# Reshaping a minibinder's interface with a Vibrio DUF4198 protein

The target is a DUF4198 domain-containing protein from Vibrio.

Target sequence: MLIMSVSFMFDFFKPYKLKISPEVNGVIKKQGEPVKNMEVTLLAGLNDYKEVIAFTDRDGRFHFDELIQGLWFKPSALNTNVIGIQITAKFNNHDVLLWSSDSGLSIHDYITNNLKNLECDIESQESEYHFKNRVVEKGADHLVFGVCKLSGFDSKYQEEE

Starting binder sequence: DRFVEFVERAIDKEKDIRRLEFYMRRARWLADNADDGREARRYQRVAHRLQRRIFELARERRR

Here is the predicted structure of the unmutated complex.
């Protein structure tokens, strides 16, 4: 980041606001026990990604507020714009993927509902979750990747070892 | 598929976030216009890998 004060001022004056992440609440456990003081990073955005860092508490819980991104111009579906959300936890000097999703210009219920209470075992194998597209008939499934236990999916896959 | 093979070979070597974003938009378009669900999922997985790479590079720039 070259100039923080200039970037902050530009965001304040931008006429369009886009929700890029819902509120996130989660818990991280290892072998059934909460993991305290674990660094958790949320990265979200359309083109100018925002980064927020949190740490798990005594109960292994972490929280991120809803995120809003300011835009100078109304985003257009013609440019194939997507909102990316990625949540990682630093474990043994590497990042473990808790959540990775992409969606068009809106945050769908499968994202909001699962990020409301994300339950994660830091040692679990990463899964690929499929949610049927309820916006576009016969549209491609929505994919979410990560180690956490999700609900409301239609199918779930893991790579064989 | 030439596009998927190209991205898989290039993704770890490419450092330009704008170029990676271009590939990601193309993958998303291909997924949206795929003939069946299996083809769509293939392109979605490519788009996901590109997004992960983009975020990895974005985090490196902030450190």

Each variant's structure and change in binding are computed predictions, not measurements.

## 1. F55M

The first candidate, F55M in the binder's third helix, is predicted to bind about as well as the starting design, which remains the baseline. Binder Phe55 rests against target Leu43, Tyr49, Gly84 and Gln86. Methionine, also hydrophobic, reaches all but Gly84, which seems to suffice here, even though binder Arg52 also slips off target Leu97.

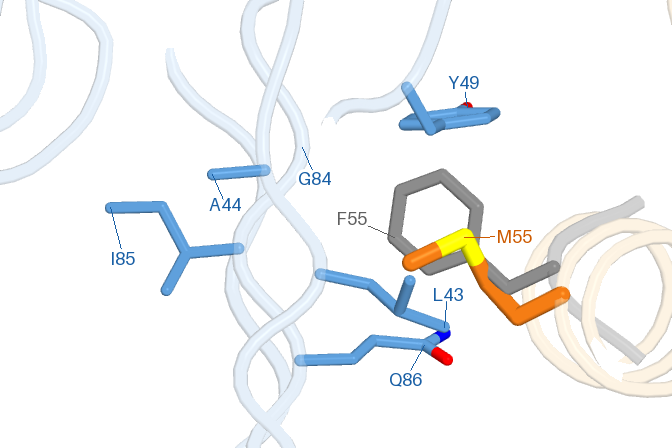
F55M beside target Leu43, Tyr49, Gly84 and Gln86, with the old side chain gray, the new one orange and target residues blue. Here and below, any dashes link polar atoms that lie close in one sampled model; the text counts only contacts that most of the models share.

## 2. F55E

With F55E, computed binding goes down sharply, and the swap is dropped. The binder cannot be placed reliably, so its new contacts are unknown. A likely cause is the cost of burying a charge where the phenyl ring meets target Leu43 and Tyr49.

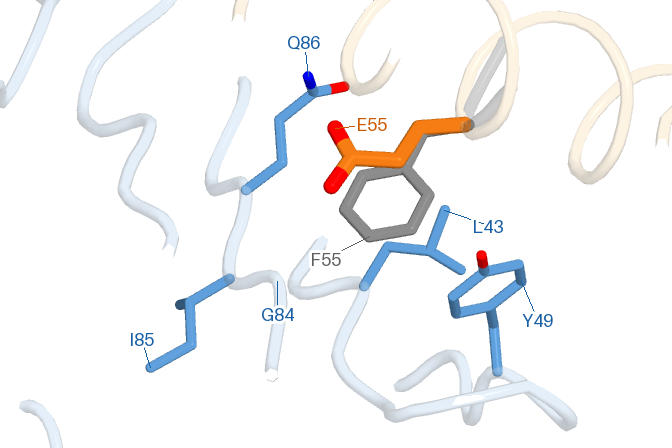
F55E, overlaid on the baseline's pose, near target Leu43, Tyr49 and Gln86.

## 3. A40P

A40P leaves predicted binding essentially unchanged and is not kept. In the binder's third helix, Ala40 has no lasting contact with the target, whereas proline touches target Ala140. An added contact need not bring a gain.

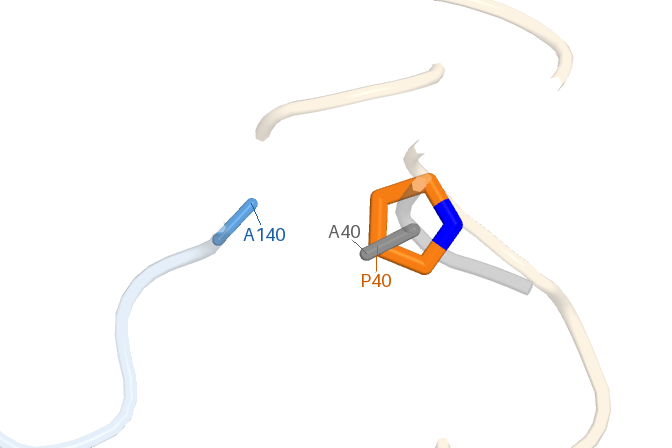
A40P next to target Ala140.

## 4. Q44R+R59Q

Computed binding holds level with Q44R+R59Q, so the baseline stays. Binder Arg44 still lies against target Leu143 but lacks glutamine's hydrogen bond to the backbone of target Asp141. Binder Gln59 keeps arginine's contact with target Leu43 but loses its salt bridge to target Asp95. Neither polar link appears essential in this combination.

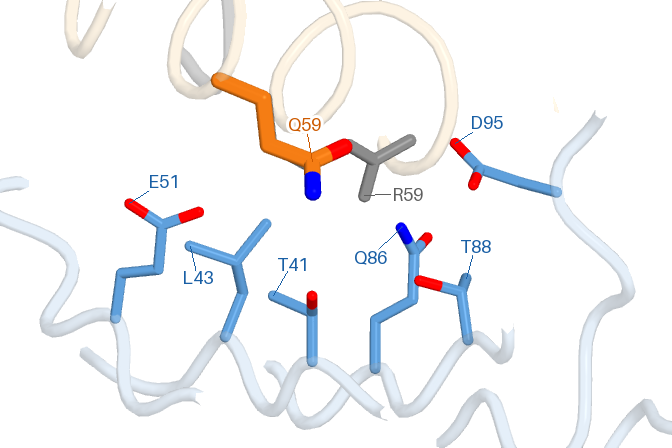
R59Q among target Leu43, Gln86, Thr88 and Asp95.

## 5. R25Y+R52F

The R25Y+R52F candidate is predicted to bind worse and is set aside. In the baseline, binder Arg25, on the second helix, only grazes target Asn79 and Thr80, while binder Arg52 leans on target Leu97 and pairs with target Glu126. An aromatic ring cannot replace that salt bridge, but the candidate's placement is uncertain, and neither swap can be blamed alone.

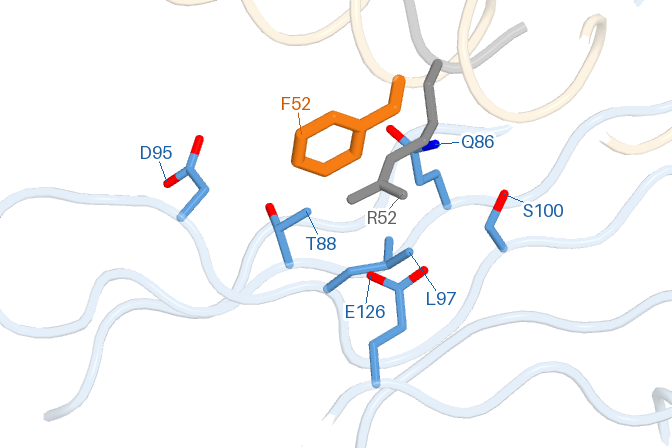
R52F with target Gln86, Leu97 and Glu126.

## 6. R52N

R52N makes little difference to predicted binding and is not carried forward. Binder Asn52 gives up arginine's contacts with target Leu97 and Glu126 and hydrogen-bonds to target Gln86 instead. Binder Arg62 also picks up target Ile53, so the gains may offset the losses.

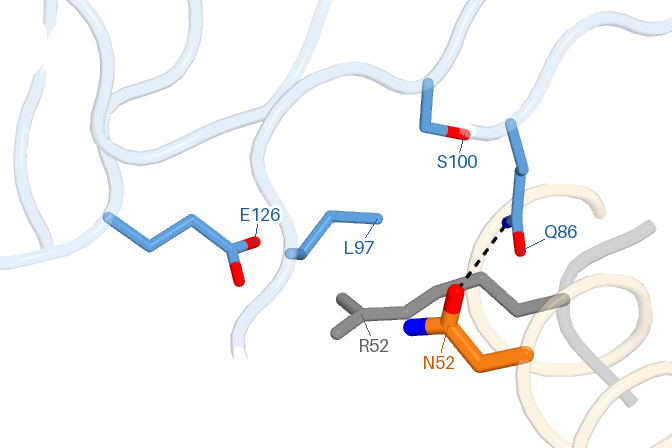
R52N near target Gln86, Leu97, Ser100 and Glu126.

## 7. A58V

With A58V, the design is predicted to bind far more tightly and becomes the baseline. Late in the third helix, binder Ala58 scarcely reaches target Tyr49, while valine sits firmly against it. The extra methyl groups probably fill space beside the ring, extending the hydrophobic patch formed by binder Ile54 and Phe55.

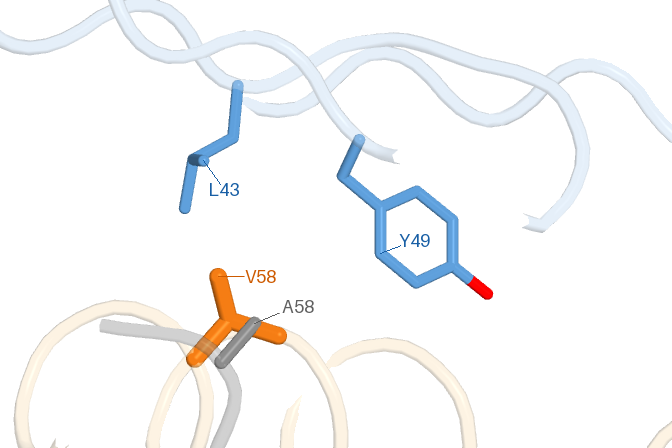
A58V beside target Leu43 and Tyr49.

## 8. F55M

Repeated with Val58 in place, F55M sends computed binding far down and is rejected. Binder Met55 retains target Leu43 and Gln86 but loses Tyr49 as well as Gly84. Binder Glu21 also loses its hydrogen bond to target Tyr49, and binder Arg59 leaves target Leu43. A swap tolerated earlier is now costly, perhaps because it loosens the cluster around that tyrosine.

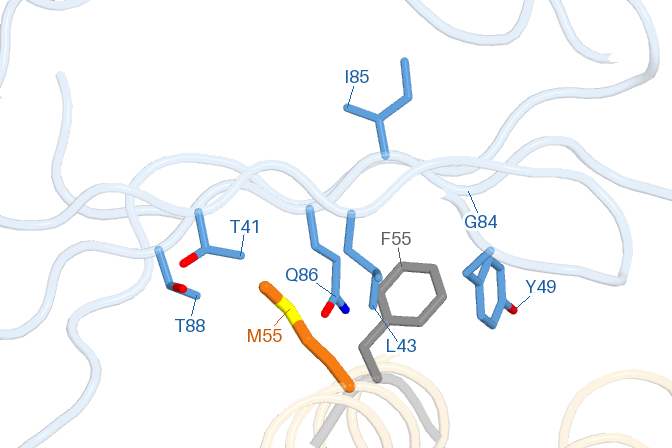
F55M among target Leu43, Tyr49, Gly84 and Gln86.

## 9. R52A+F55Y

The modelled interface deteriorates greatly with R52A+F55Y, and neither swap is kept. Binder Ala52 loses target Leu97 and Glu126 and merely brushes Gln86. Of phenylalanine's partners, binder Tyr55 keeps only target Leu43, possibly because its hydroxyl is hard to accommodate. A new contact between binder Trp29 and target Thr80 does not compensate, and either swap could drive the loss.

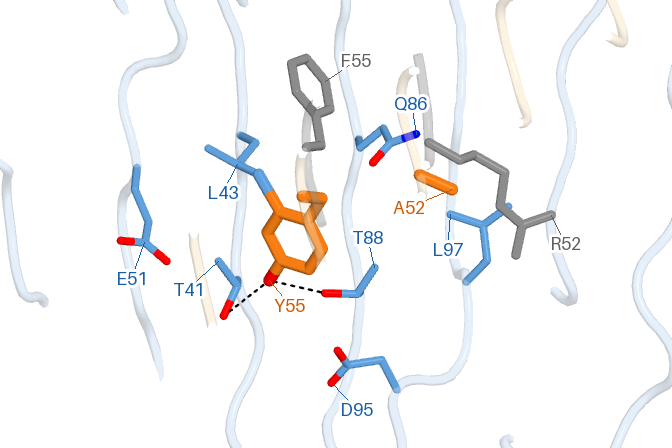
R52A+F55Y with target Leu43, Gln86 and Leu97.

## 10. I54D+V58Y

I54D+V58Y is predicted to bind much more weakly, leaving the baseline in place. Binder Asp54 keeps isoleucine's contact with target Tyr49 and adds a hydrogen bond to it, while binder Tyr58 extends beyond Tyr49 to target Leu43 and Glu51. However, binder Glu21 and Arg62 lose their hydrogen bonds to target Tyr49. A partly buried charge, an oversized ring or both may disturb the patch.

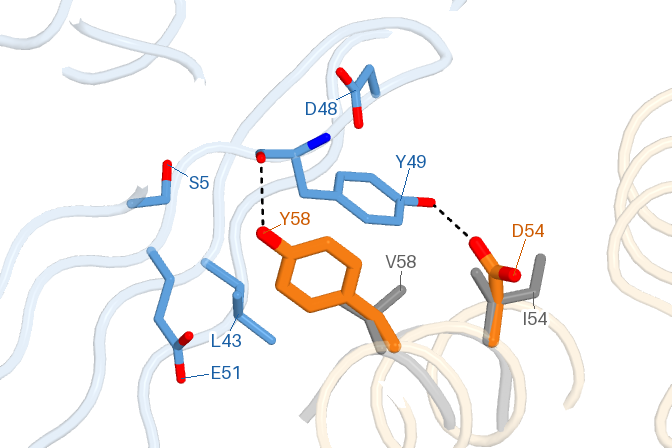
I54D+V58Y near target Leu43, Tyr49 and Glu51.

## 11. F55H

Computed binding goes down with F55H, so phenylalanine stays. Binder His55 keeps target Leu43, Tyr49 and Gln86 and hydrogen-bonds to the last, but misses Gly84. Binder Arg59 gains a salt bridge to target Glu39. These polar additions apparently cannot make up for a smaller, less hydrophobic ring.

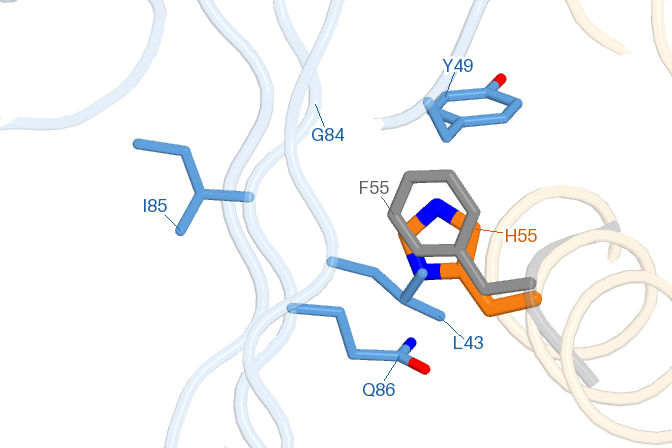
F55H beside target Leu43, Tyr49, Gly84 and Gln86.

## 12. R59N

The R59N candidate is predicted to bind far worse and is discarded. Binder Arg59 lies along target Leu43 and forms a salt bridge with target Asp95; asparagine offers only a hydrogen bond to Asp95. Glutamine kept the leucine contact and was tolerated in candidate 4, so reach may matter more than charge, although that candidate had another baseline and a second swap.

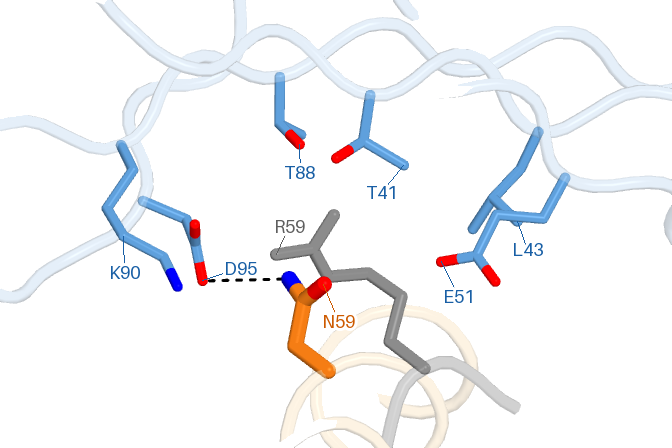
R59N among target Leu43, Thr88 and Asp95.

## 13. R52I

R52I lowers computed binding steeply and is not adopted. Binder Ile52 preserves the contact with target Leu97 but loses the salt bridge to target Glu126. Asparagine lost that bridge harmlessly on the earlier baseline while gaining a hydrogen bond, suggesting that this position benefits from some polar link.

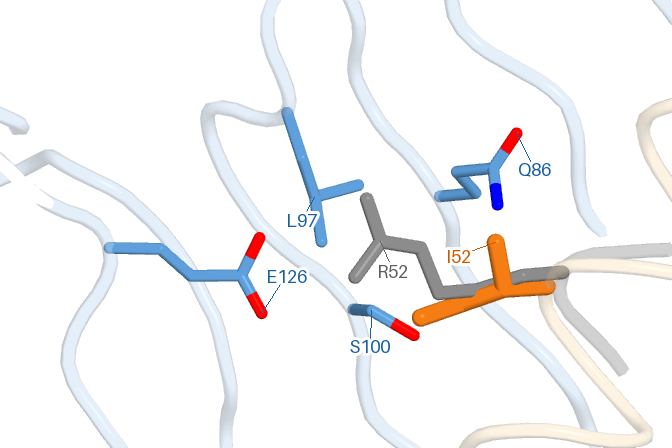
R52I with target Gln86, Leu97 and Glu126.

## 14. E21Q

The modelled interface improves greatly with E21Q, which joins A58V in the baseline. On the second helix, binder Glu21 touches target Tyr49 and hydrogen-bonds to it. Glutamine keeps the bond, with less packing, and adds another to the backbone of target Asn47. Unlike a carboxylate, its amide can donate hydrogen bonds, which plausibly suits this loop. Binder Arg28 also gains contact with target Ser103.

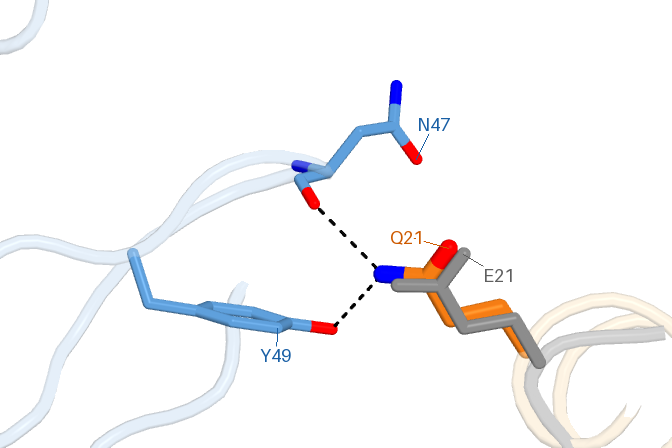
E21Q next to target Asn47 and Tyr49.

## 15. F55T

With F55T, the design is predicted to bind more weakly, and the baseline stands. Binder Thr55 touches target Leu43 and hydrogen-bonds to Gln86 but no longer reaches Tyr49 or Gly84. Binder Met24, Arg25 and Val58 lose their respective contacts with target Val82, Asn47 and Tyr49. New hydrogen bonds, from binder Arg28 to the target's Asp102 backbone and binder Arg59 to target Thr88, seem unable to replace the lost packing.

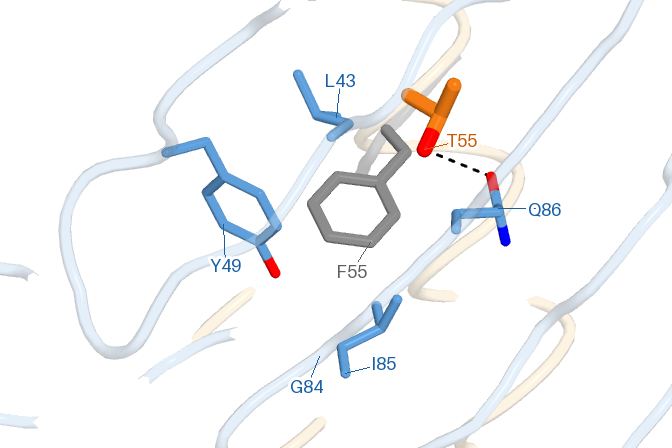
F55T near target Leu43, Tyr49, Gly84 and Gln86.

## 16. R28I+D35P

Computed binding goes up with R28I+D35P, and both swaps are kept. On the second helix, binder Ile28 retains arginine's contacts with target Thr80 and Val82 but not Ser103, while binder Met24 shifts from target Val82 to Asp102. Binder position 35, in a loop, makes no stable target contact before or after. Isoleucine may suit the methyl-bearing patch, and proline may stiffen the loop, but their contributions cannot be separated.

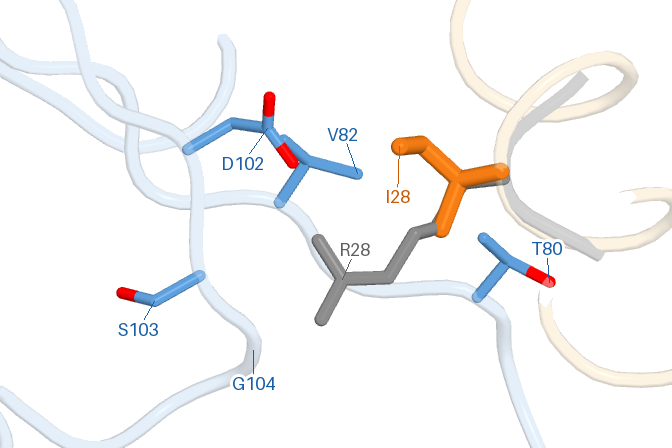
R28I beside target Thr80, Val82, Asp102 and Ser103.

## What this target wants from a binder

The best design carries E21Q+R28I+D35P+A58V. Its interface is confidently modelled, and it is predicted to bind far better than the start.

Final binder sequence: DRFVEFVERAIDKEKDIRRLQFYMRRAIWLADNAPDGREARRYQRVAHRLQRRIFELVRERRR

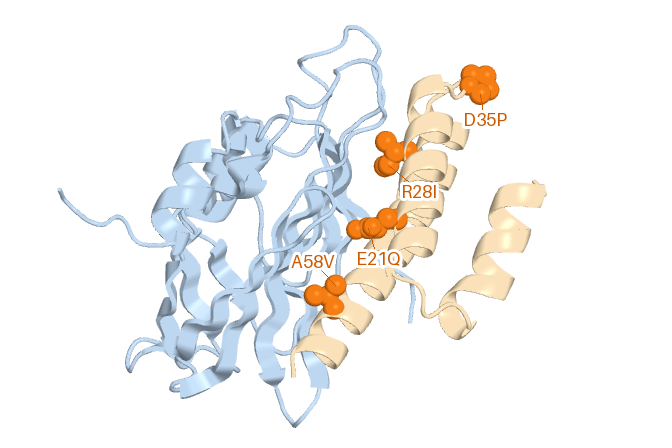
The final complex, with the target pale blue, the binder pale orange and side chains that differ from the start as orange spheres.

The predictions favor a close hydrophobic fit around target Leu43 and Tyr49, supplied by binder Ile54, Phe55 and a compact valine at 58. Beside it, they favor a neutral amide at binder position 21, linking target Tyr49 with the Asn47 backbone. Binder Ile28 and Pro35 are favored as a pair.

Arginines at binder positions 52 and 59 combine packing with salt bridges to target Glu126 and Asp95, and are worth keeping once Val58 is present. Further along the helix, binder Arg41, Arg45 and His48 meet target His130, Glu128 and Phe145, respectively, though no swap tests their importance.

The predictions disfavor replacing binder Phe55 with a charged or smaller polar residue, and even methionine is tolerated only in the starting design. They also argue against Ile52, Asn59 and the pairs R25Y+R52F, R52A+F55Y and I54D+V58Y in the binder. Above all, they favor adding hydrogen bonds only where the hydrophobic fit around target Leu43 and Tyr49 survives.